Researcher: A tryptophan sits on a helix of our target, a LAGLIDADG family homing endonuclease from Nitrososphaerota. How does this 94-residue minibinder meet it?

Target sequence: MKSKKTVKIFWLRAFFDDEGTVDKTNFVVRVKSMNVAGLNQARCLMTTIGVPSRITGPNCDDSWYLTVSRRDLIKFQKMIGFNHSEKKLLLEKILNGSE

Starting binder: SLKEFLRDFLEVAIEIVKDLIKTKGSPDAEKLLKELEEIFKNSDDPLEALKKAYQALKEFAKTNPDASPFFYAGVRVLPHILKDFEKEKEKEKN

Predicted complex (target, then binder):
């Protein structure tokens, strides 16, 4: 439902502000977490607003990754993005650097 | 508006808790679901209802440390949103 979209965006943005990393080397945004169920909740919610992501793992330290791939970063920036100023700037840099 | 935000927030929170129950059912999660549904059903004051929802989510997070980090992100952001709504409400009175 369109009216729920704003709340989903607020929740996801808070999540990525708290847990997200902009990976300059691989040109992705990702979250590392021990709790794969929570990552899947985030992934499912992202899908409902048109931002694809995928989960990989377990890693050698039993963690999992939720990843927004390079081709979906513009969608992520437009729909969810960051309020965290350093992460916001870093994402802008990697997206503008491909110009 | 605050009333529309409360409705949307509670609907999303209820969906998340239902998913949590499906993944790992617990009496605490089922209790939280009932609490959120009751707040949604009985609210006359959207700001007070949002505060009640926040307290319920916060209490659940304290007693269920294995809850998803995605769930905790929502609990963390809500007081900042409430503060913004309270600030806007104060300006309207003045």
């Amino acid at each position: 439902m369109k009216s729920k979209k704003t709340v989903k965006i607020f929740w996801l943005r808070a999540f990525f502000d708290d847990e997200g990393t902009v990976d300059k080397t691989n040109f992705v945004v990702r979250v590392k977490s021990m709790n794969v169920a929570g990552l899947n909740q985030a992934r499912c919610l992202m899908t409902t607003i048109g931002v694809p992501s995928r989960i990989t793992g377990p890693n050698c330290d039993d963690s999992w990754y939720l990843t927004v791939s390079r081709r979906d970063l513009i969608k992520f920036q437009k729909m969810i993005g960051f309020n965290h100023s350093e992460k916001k700037l870093l994402l802008e840099k990697i997206l503008n650097g491909s110009e | 508006s605050l009333k529309e935000f409360l409705r949307d927030f509670l609907e999303v929170a209820i969906e998340i808790v239902k998913d949590l129950i499906k993944t790992k059912g617990s009496p605490d999660a089922e209790k939280l679901l009932k609490e959120l549904e009751e707040i949604f059903k009985n609210s006359d004051d959207p700001l007070e209802a949002l505060k009640k929802a926040y307290q319920a989510l916060k209490e659940f997070a304290k007693t269920n440390p294995d809850a998803s980090p995605f769930f905790y992100a929502g609990v963390r952001v809500l007081p900042h949103i409430l503060k913004d709504f309270e600030k806007e409400k104060e300006k309207e009175k003045n």

Modeller: Every structure and outcome here is computed, and none is measured. The tryptophan is target W11. Binder helix 1 covers it with F9, V12, A13 and I16, while F70 on helix 4 lies between it and target F15, G38, Q41, A42 and L45. At the edges, binder E15 and R76 form salt bridges with target K4 and D18.

Researcher: Is I16L, in binder helix 1, likely to gain or lose affinity?

Modeller: It is predicted to gain, and becomes the running best. Leucine keeps the contact with target W11 and adds packing and a backbone hydrogen bond with Q41. Binder F71 also engages W11. Moving the side-chain branch outward may let the helix settle closer.

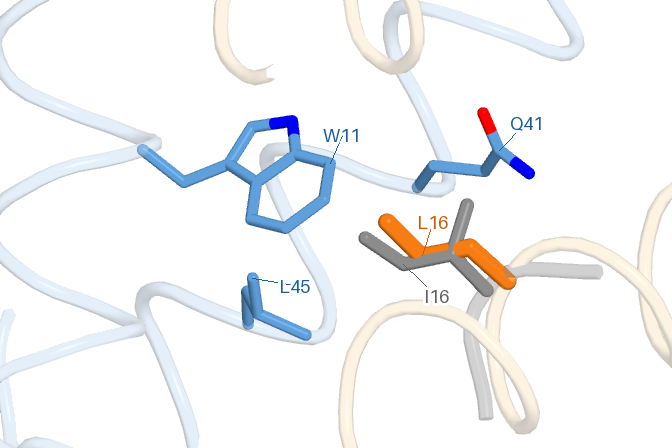
Binder I16L beside target W11, Q41 and L45, with the old side chain gray, the new one orange and the target blue. These views use one predicted model apiece and draw its polar contacts as dashes; the description keeps to bonds found in a majority of the models.

Researcher: How would D8K, L16T, S68T and R76K fare together?

Modeller: Likely far worse than the running best, with no reliable placement on the target. Binder D8 lay against target K4, where another lysine could be repelled, and threonine offers W11 less nonpolar surface than leucine. The hydrogen bond from binder S68 to Q41 and the salt bridge from R76 to D18 are also at stake.

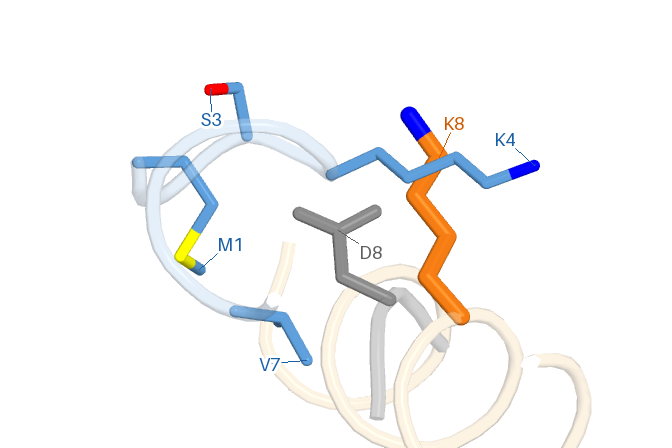
D8K near target M1, S3, K4 and V7.

Researcher: Does a variant with F9W, A67Q, F70S and A73Y retain, exceed or fall short of the running best?

Modeller: Its predicted binding falls far short, and its position is uncertain. Serine probably leaves the hollow around binder F70 empty. The other substitutions add bulk where F9 met target V7 and W11, A67 met N35, and A73 met A14 and F15.

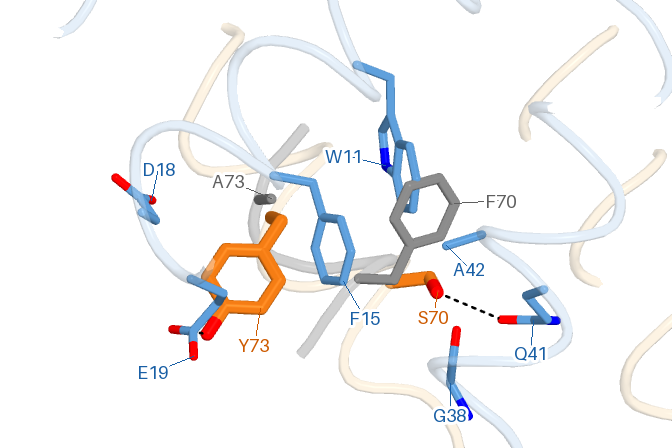
F70S and A73Y among target W11, F15, D18, E19, G38, Q41 and A42.

Researcher: Are F5L, D66N and F71W likely to harm binding?

Modeller: No, they are predicted to help greatly, and all carry forward. On helix 4, binder W71 still rests against target W11 and hydrogen-bonds to Q41, plausibly through the ring NH that phenylalanine lacks. L5 loosens against target V7, loop residue N66 brushes A37 and G38, and binder L16 and D19 lose some contact with Q41. W71 is a tempting explanation, but is not isolated.

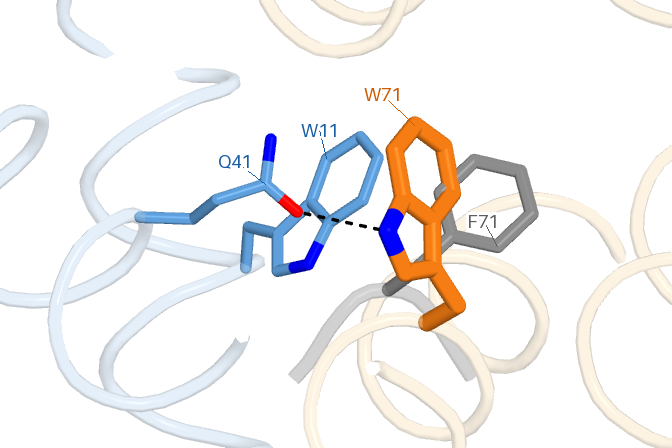
F71W beside target W11 and Q41.

Researcher: With P65E, A67V and K93N, does the binder hold on as well?

Modeller: Yes, and even better in the prediction, so this is the new running best. In the binder loop, alanine only skimmed target Q41, whereas V67 rests on A37 and G38, small residues that may welcome a larger neighbour. Position 65 keeps its backbone hydrogen bond with target N35, and 93 stays off the interface.

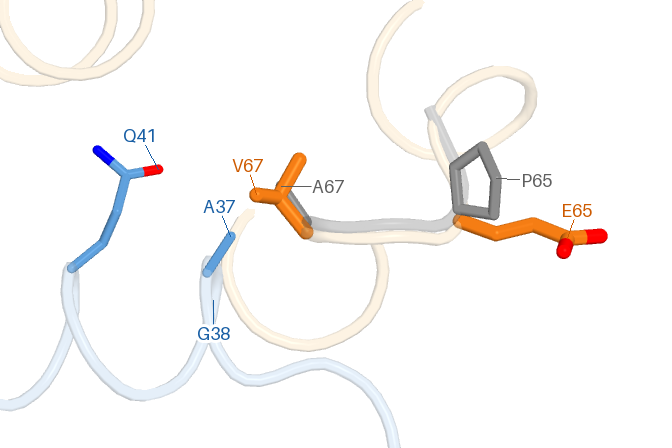
A67V and P65E near target A37, G38 and Q41.

Researcher: Would K24E, P27K, A49V and P69A gain or lose affinity?

Modeller: A gain is expected, and all are kept. Binder E24 on helix 1 newly reaches target A37, A69 touches E19 as proline did, and N66 loses its packing against N35. Positions 27 and 49 have no lasting target contact. The contacts alone do not settle what helps.

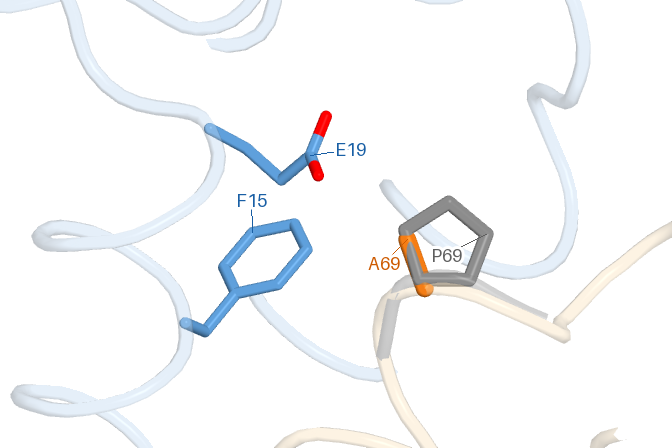
P69A beside target F15 and E19.

Researcher: How would the binder fare with K3A, D45T and E90A?

Modeller: Likely on par with the running best, which stays. None of these binder positions engages the target before or after, which may be why their charges seem dispensable.

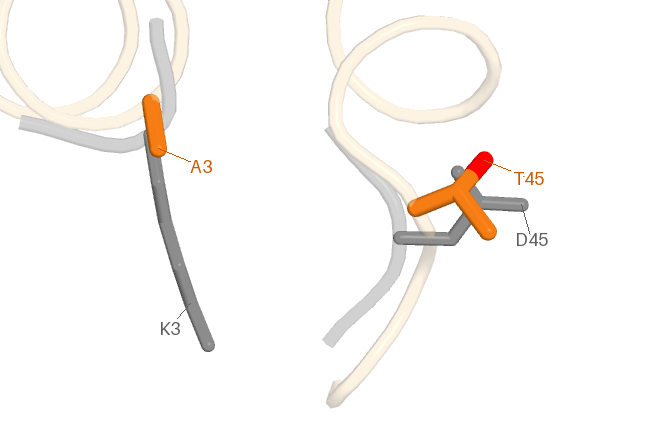
Binder K3A and D45T, with no target residue close enough to draw.

Researcher: Does I81L, on helix 4, retain, exceed or fall short of the current binding?

Modeller: It is predicted to retain it, and is not adopted. Leucine reaches target F10, which isoleucine did not, but an extra nonpolar contact at the rim apparently adds little.

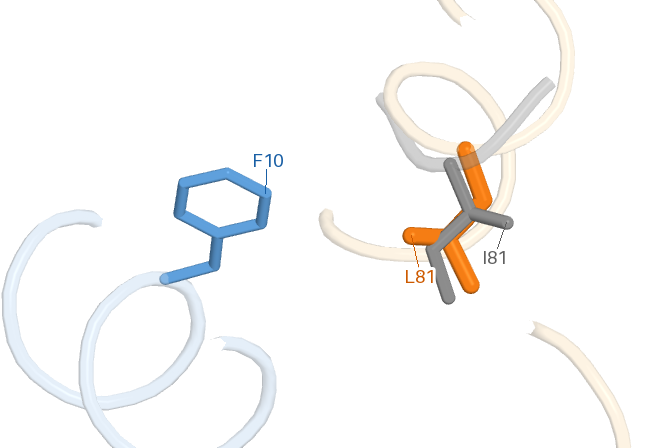
I81L beside target F10.

Researcher: Is F70V likely to be harmful?

Modeller: Yes, severely so in the prediction. Valine keeps the backbone hydrogen bond with target W11 and touches F15 and G38, but loses the ring's packing against W11, Q41, A42 and L45. As a lone substitution, it shows that this side chain matters, probably because it fills the hollow between the target helices.

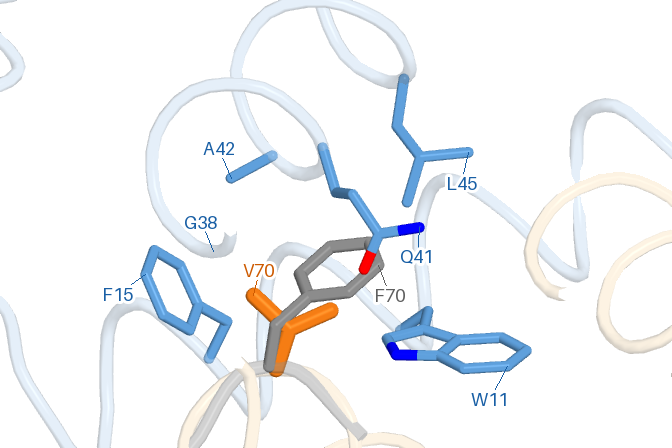
F70V among target W11, F15, G38, Q41, A42 and L45.

Researcher: Does the binder hold on as well with D8Q, A13G and E15N?

Modeller: No, it is modelled to hold far less well, with no dependable binding position. Binder D8 hydrogen-bonded to target S3 and E15 paired with K4, and both lose their negative charge. Glycine removes a methyl group from against target W11 and may also weaken helix 1.

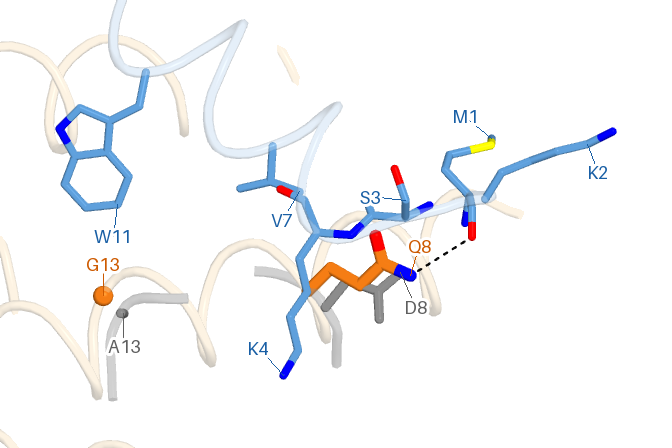
D8Q and A13G near target M1, K2, S3, K4, V7 and W11.

Researcher: Is affinity likely to rise or fall with E11D, L57N, R76L and D84V?

Modeller: It is predicted to fall sharply. Binder L76 gives up the salt bridge with target D18 and merely grazes A14. N57 loses a faint contact with W11 and may unsettle the binder's core. Binder D11 lies closer to target K4, while 84 stays clear. The lost salt bridge is a plausible contributor.

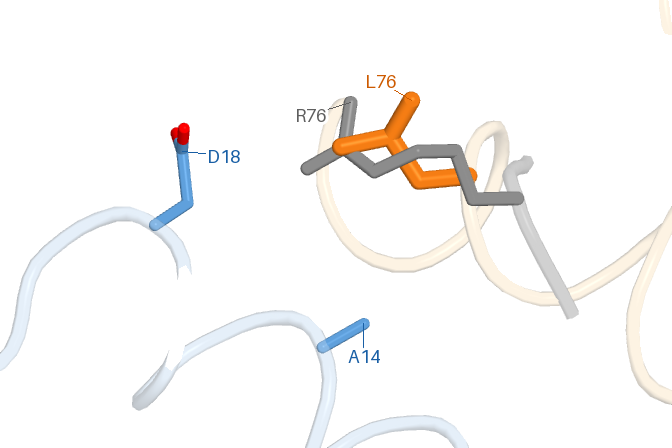
R76L near target A14 and D18.

Researcher: How would E24L, E65Q and G74P compare with the running best?

Modeller: Likely far worse. Binder L24 slips from target A37, Q65 loses the hydrogen bond with N35, and loop residues N66 and V67 lose their links to G38 and A37 respectively. P74 presses on target W11, but proline inside helix 4 could distort it and displace the preceding loop.

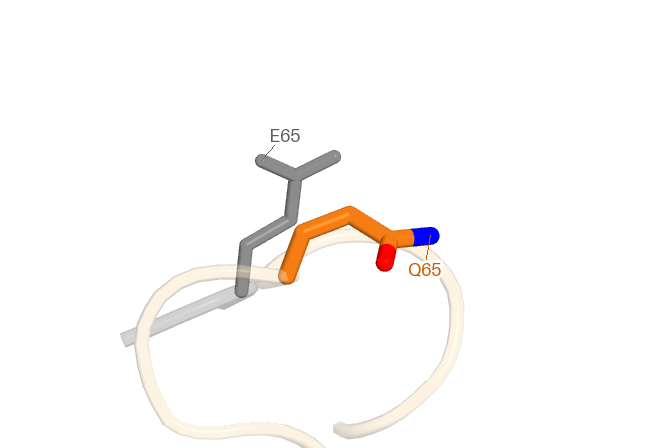
Binder E65Q, with no target residue close enough to draw.

Researcher: Does binder E38K match, exceed or fall short of the running best?

Modeller: It is expected to match it, and is left aside. This helix 2 position makes no lasting target contact with either charge.

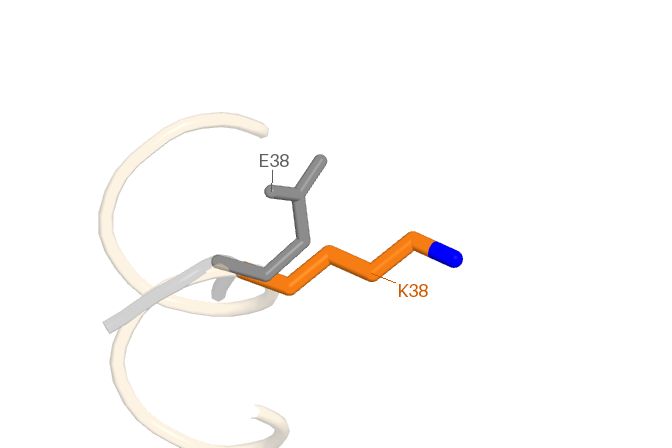
Binder E38K, with no target residue near enough to show.

Researcher: Are F9L, F70M and R76Y likely to be harmful?

Modeller: Yes, the predicted harm is large. Binder L9 keeps target V7 but loses W11, M70 misses G38 and Q41, and Y76 has no salt bridge with D18. Binder W71 and V77 also lose their packing on W11, though L78 moves in. A flexible methionine may replace a flat ring poorly, but it is not tested alone.

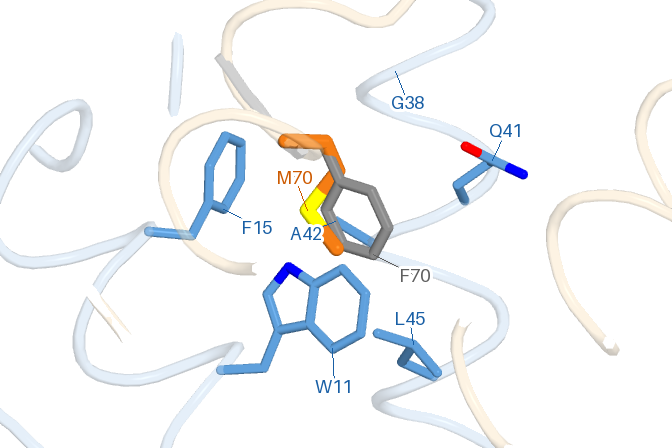
F70M among target W11, F15, G38, Q41, A42 and L45.

Researcher: With E15D, F70H and A73V, does it hold on as before?

Modeller: No, far less well by prediction, and it cannot be placed with confidence. Histidine brings polarity to the largely nonpolar seat of binder F70. Valine may crowd target A14 and F15, and the shorter aspartate may struggle to reach K4.

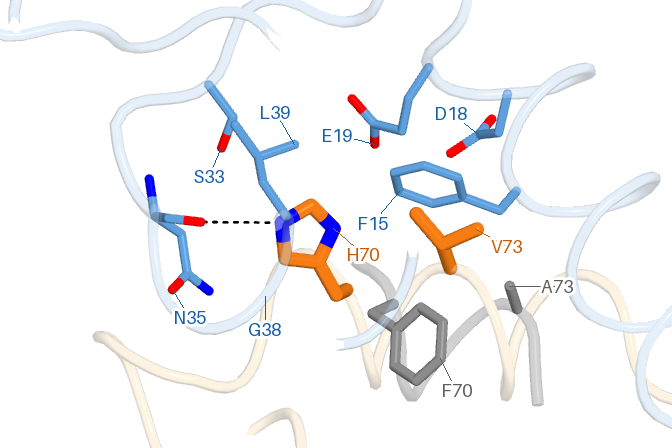
F70H and A73V near target F15, D18, E19, S33, N35, G38 and L39.

Researcher: Would D8L, E15D and F70Y gain or lose affinity?

Modeller: A large loss is predicted, again without a trustworthy arrangement. Leucine cannot make the side-chain hydrogen bond that aspartate offers target S3, and the acid facing K4 is shortened. Tyrosine keeps the ring, but its hydroxyl may not fit the hollow.

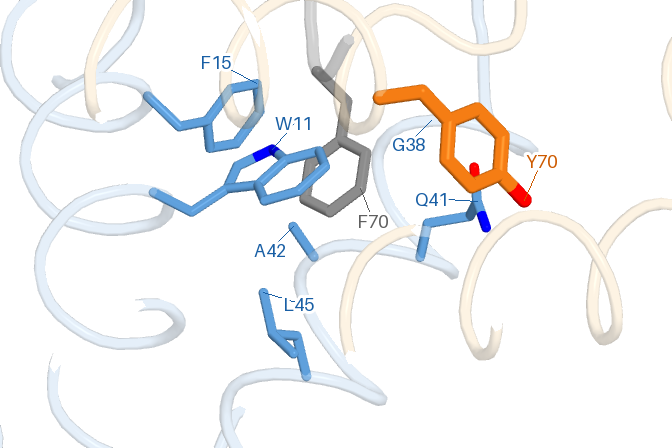
F70Y, with the variant laid onto the earlier design's pose, among target W11, F15, G38, Q41, A42 and L45.

Researcher: How would E11A, L16E and A73V fare?

Modeller: Likely far worse, with the placement unresolved. Binder E11 only brushed target K4, but L16 lay against W11 and L45, where burying a charge should be costly. Valine may again be too bulky beside target A14 and F15.

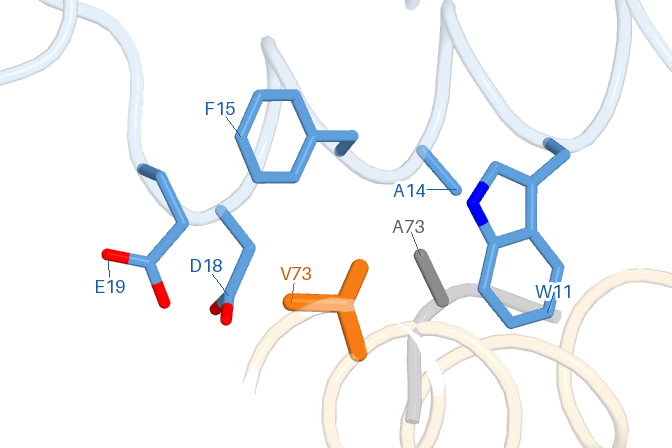
A73V near target W11, A14, F15, D18 and E19.

Researcher: Which design is best overall?

Modeller: The one carrying I16L; F5L, D66N and F71W; P65E, A67V and K93N; and K24E, P27K, A49V and P69A. It is predicted to bind far better than the start, with a confidently modelled interface.

Final binder: SLKELLRDFLEVAIELVKDLIKTEGSKDAEKLLKELEEIFKNSDDPLEVLKKAYQALKEFAKTNENVSAFWYAGVRVLPHILKDFEKEKEKENN

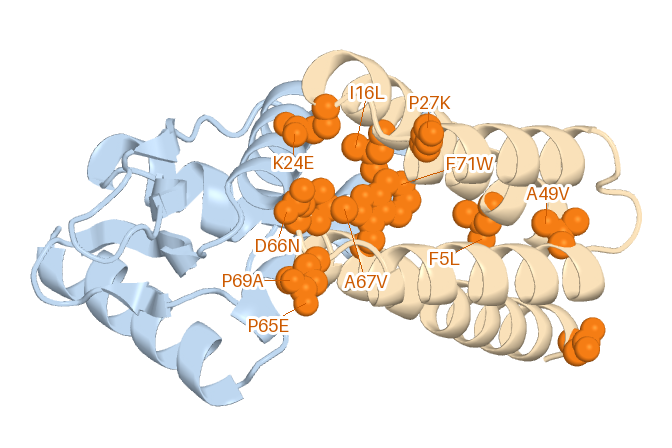
The whole final complex, target pale blue and binder pale orange, with side chains that differ from the start as orange spheres.

Researcher: What does this target want from a binder?

Modeller: The predictions favor a nonpolar wrap around target W11, built from binder F9, V12, A13, L16, W71 and V77, with phenylalanine at 70 filling the adjoining hollow. Leucine over isoleucine at 16 and phenylalanine over valine at 70 have the most direct support.

Combined substitutions suggest the rest: a small alanine at 73 against target A14 and F15, a hydrogen bond from W71 to Q41, and a close fit of binder loop 65 to 67 along N35, A37 and G38. At the edges, they favor acidic binder D8 and E15 by target S3 and K4, and R76 opposite D18.

They argue against replacing F70, making 16 polar, enlarging 73, stripping those edge charges or putting proline inside helix 4.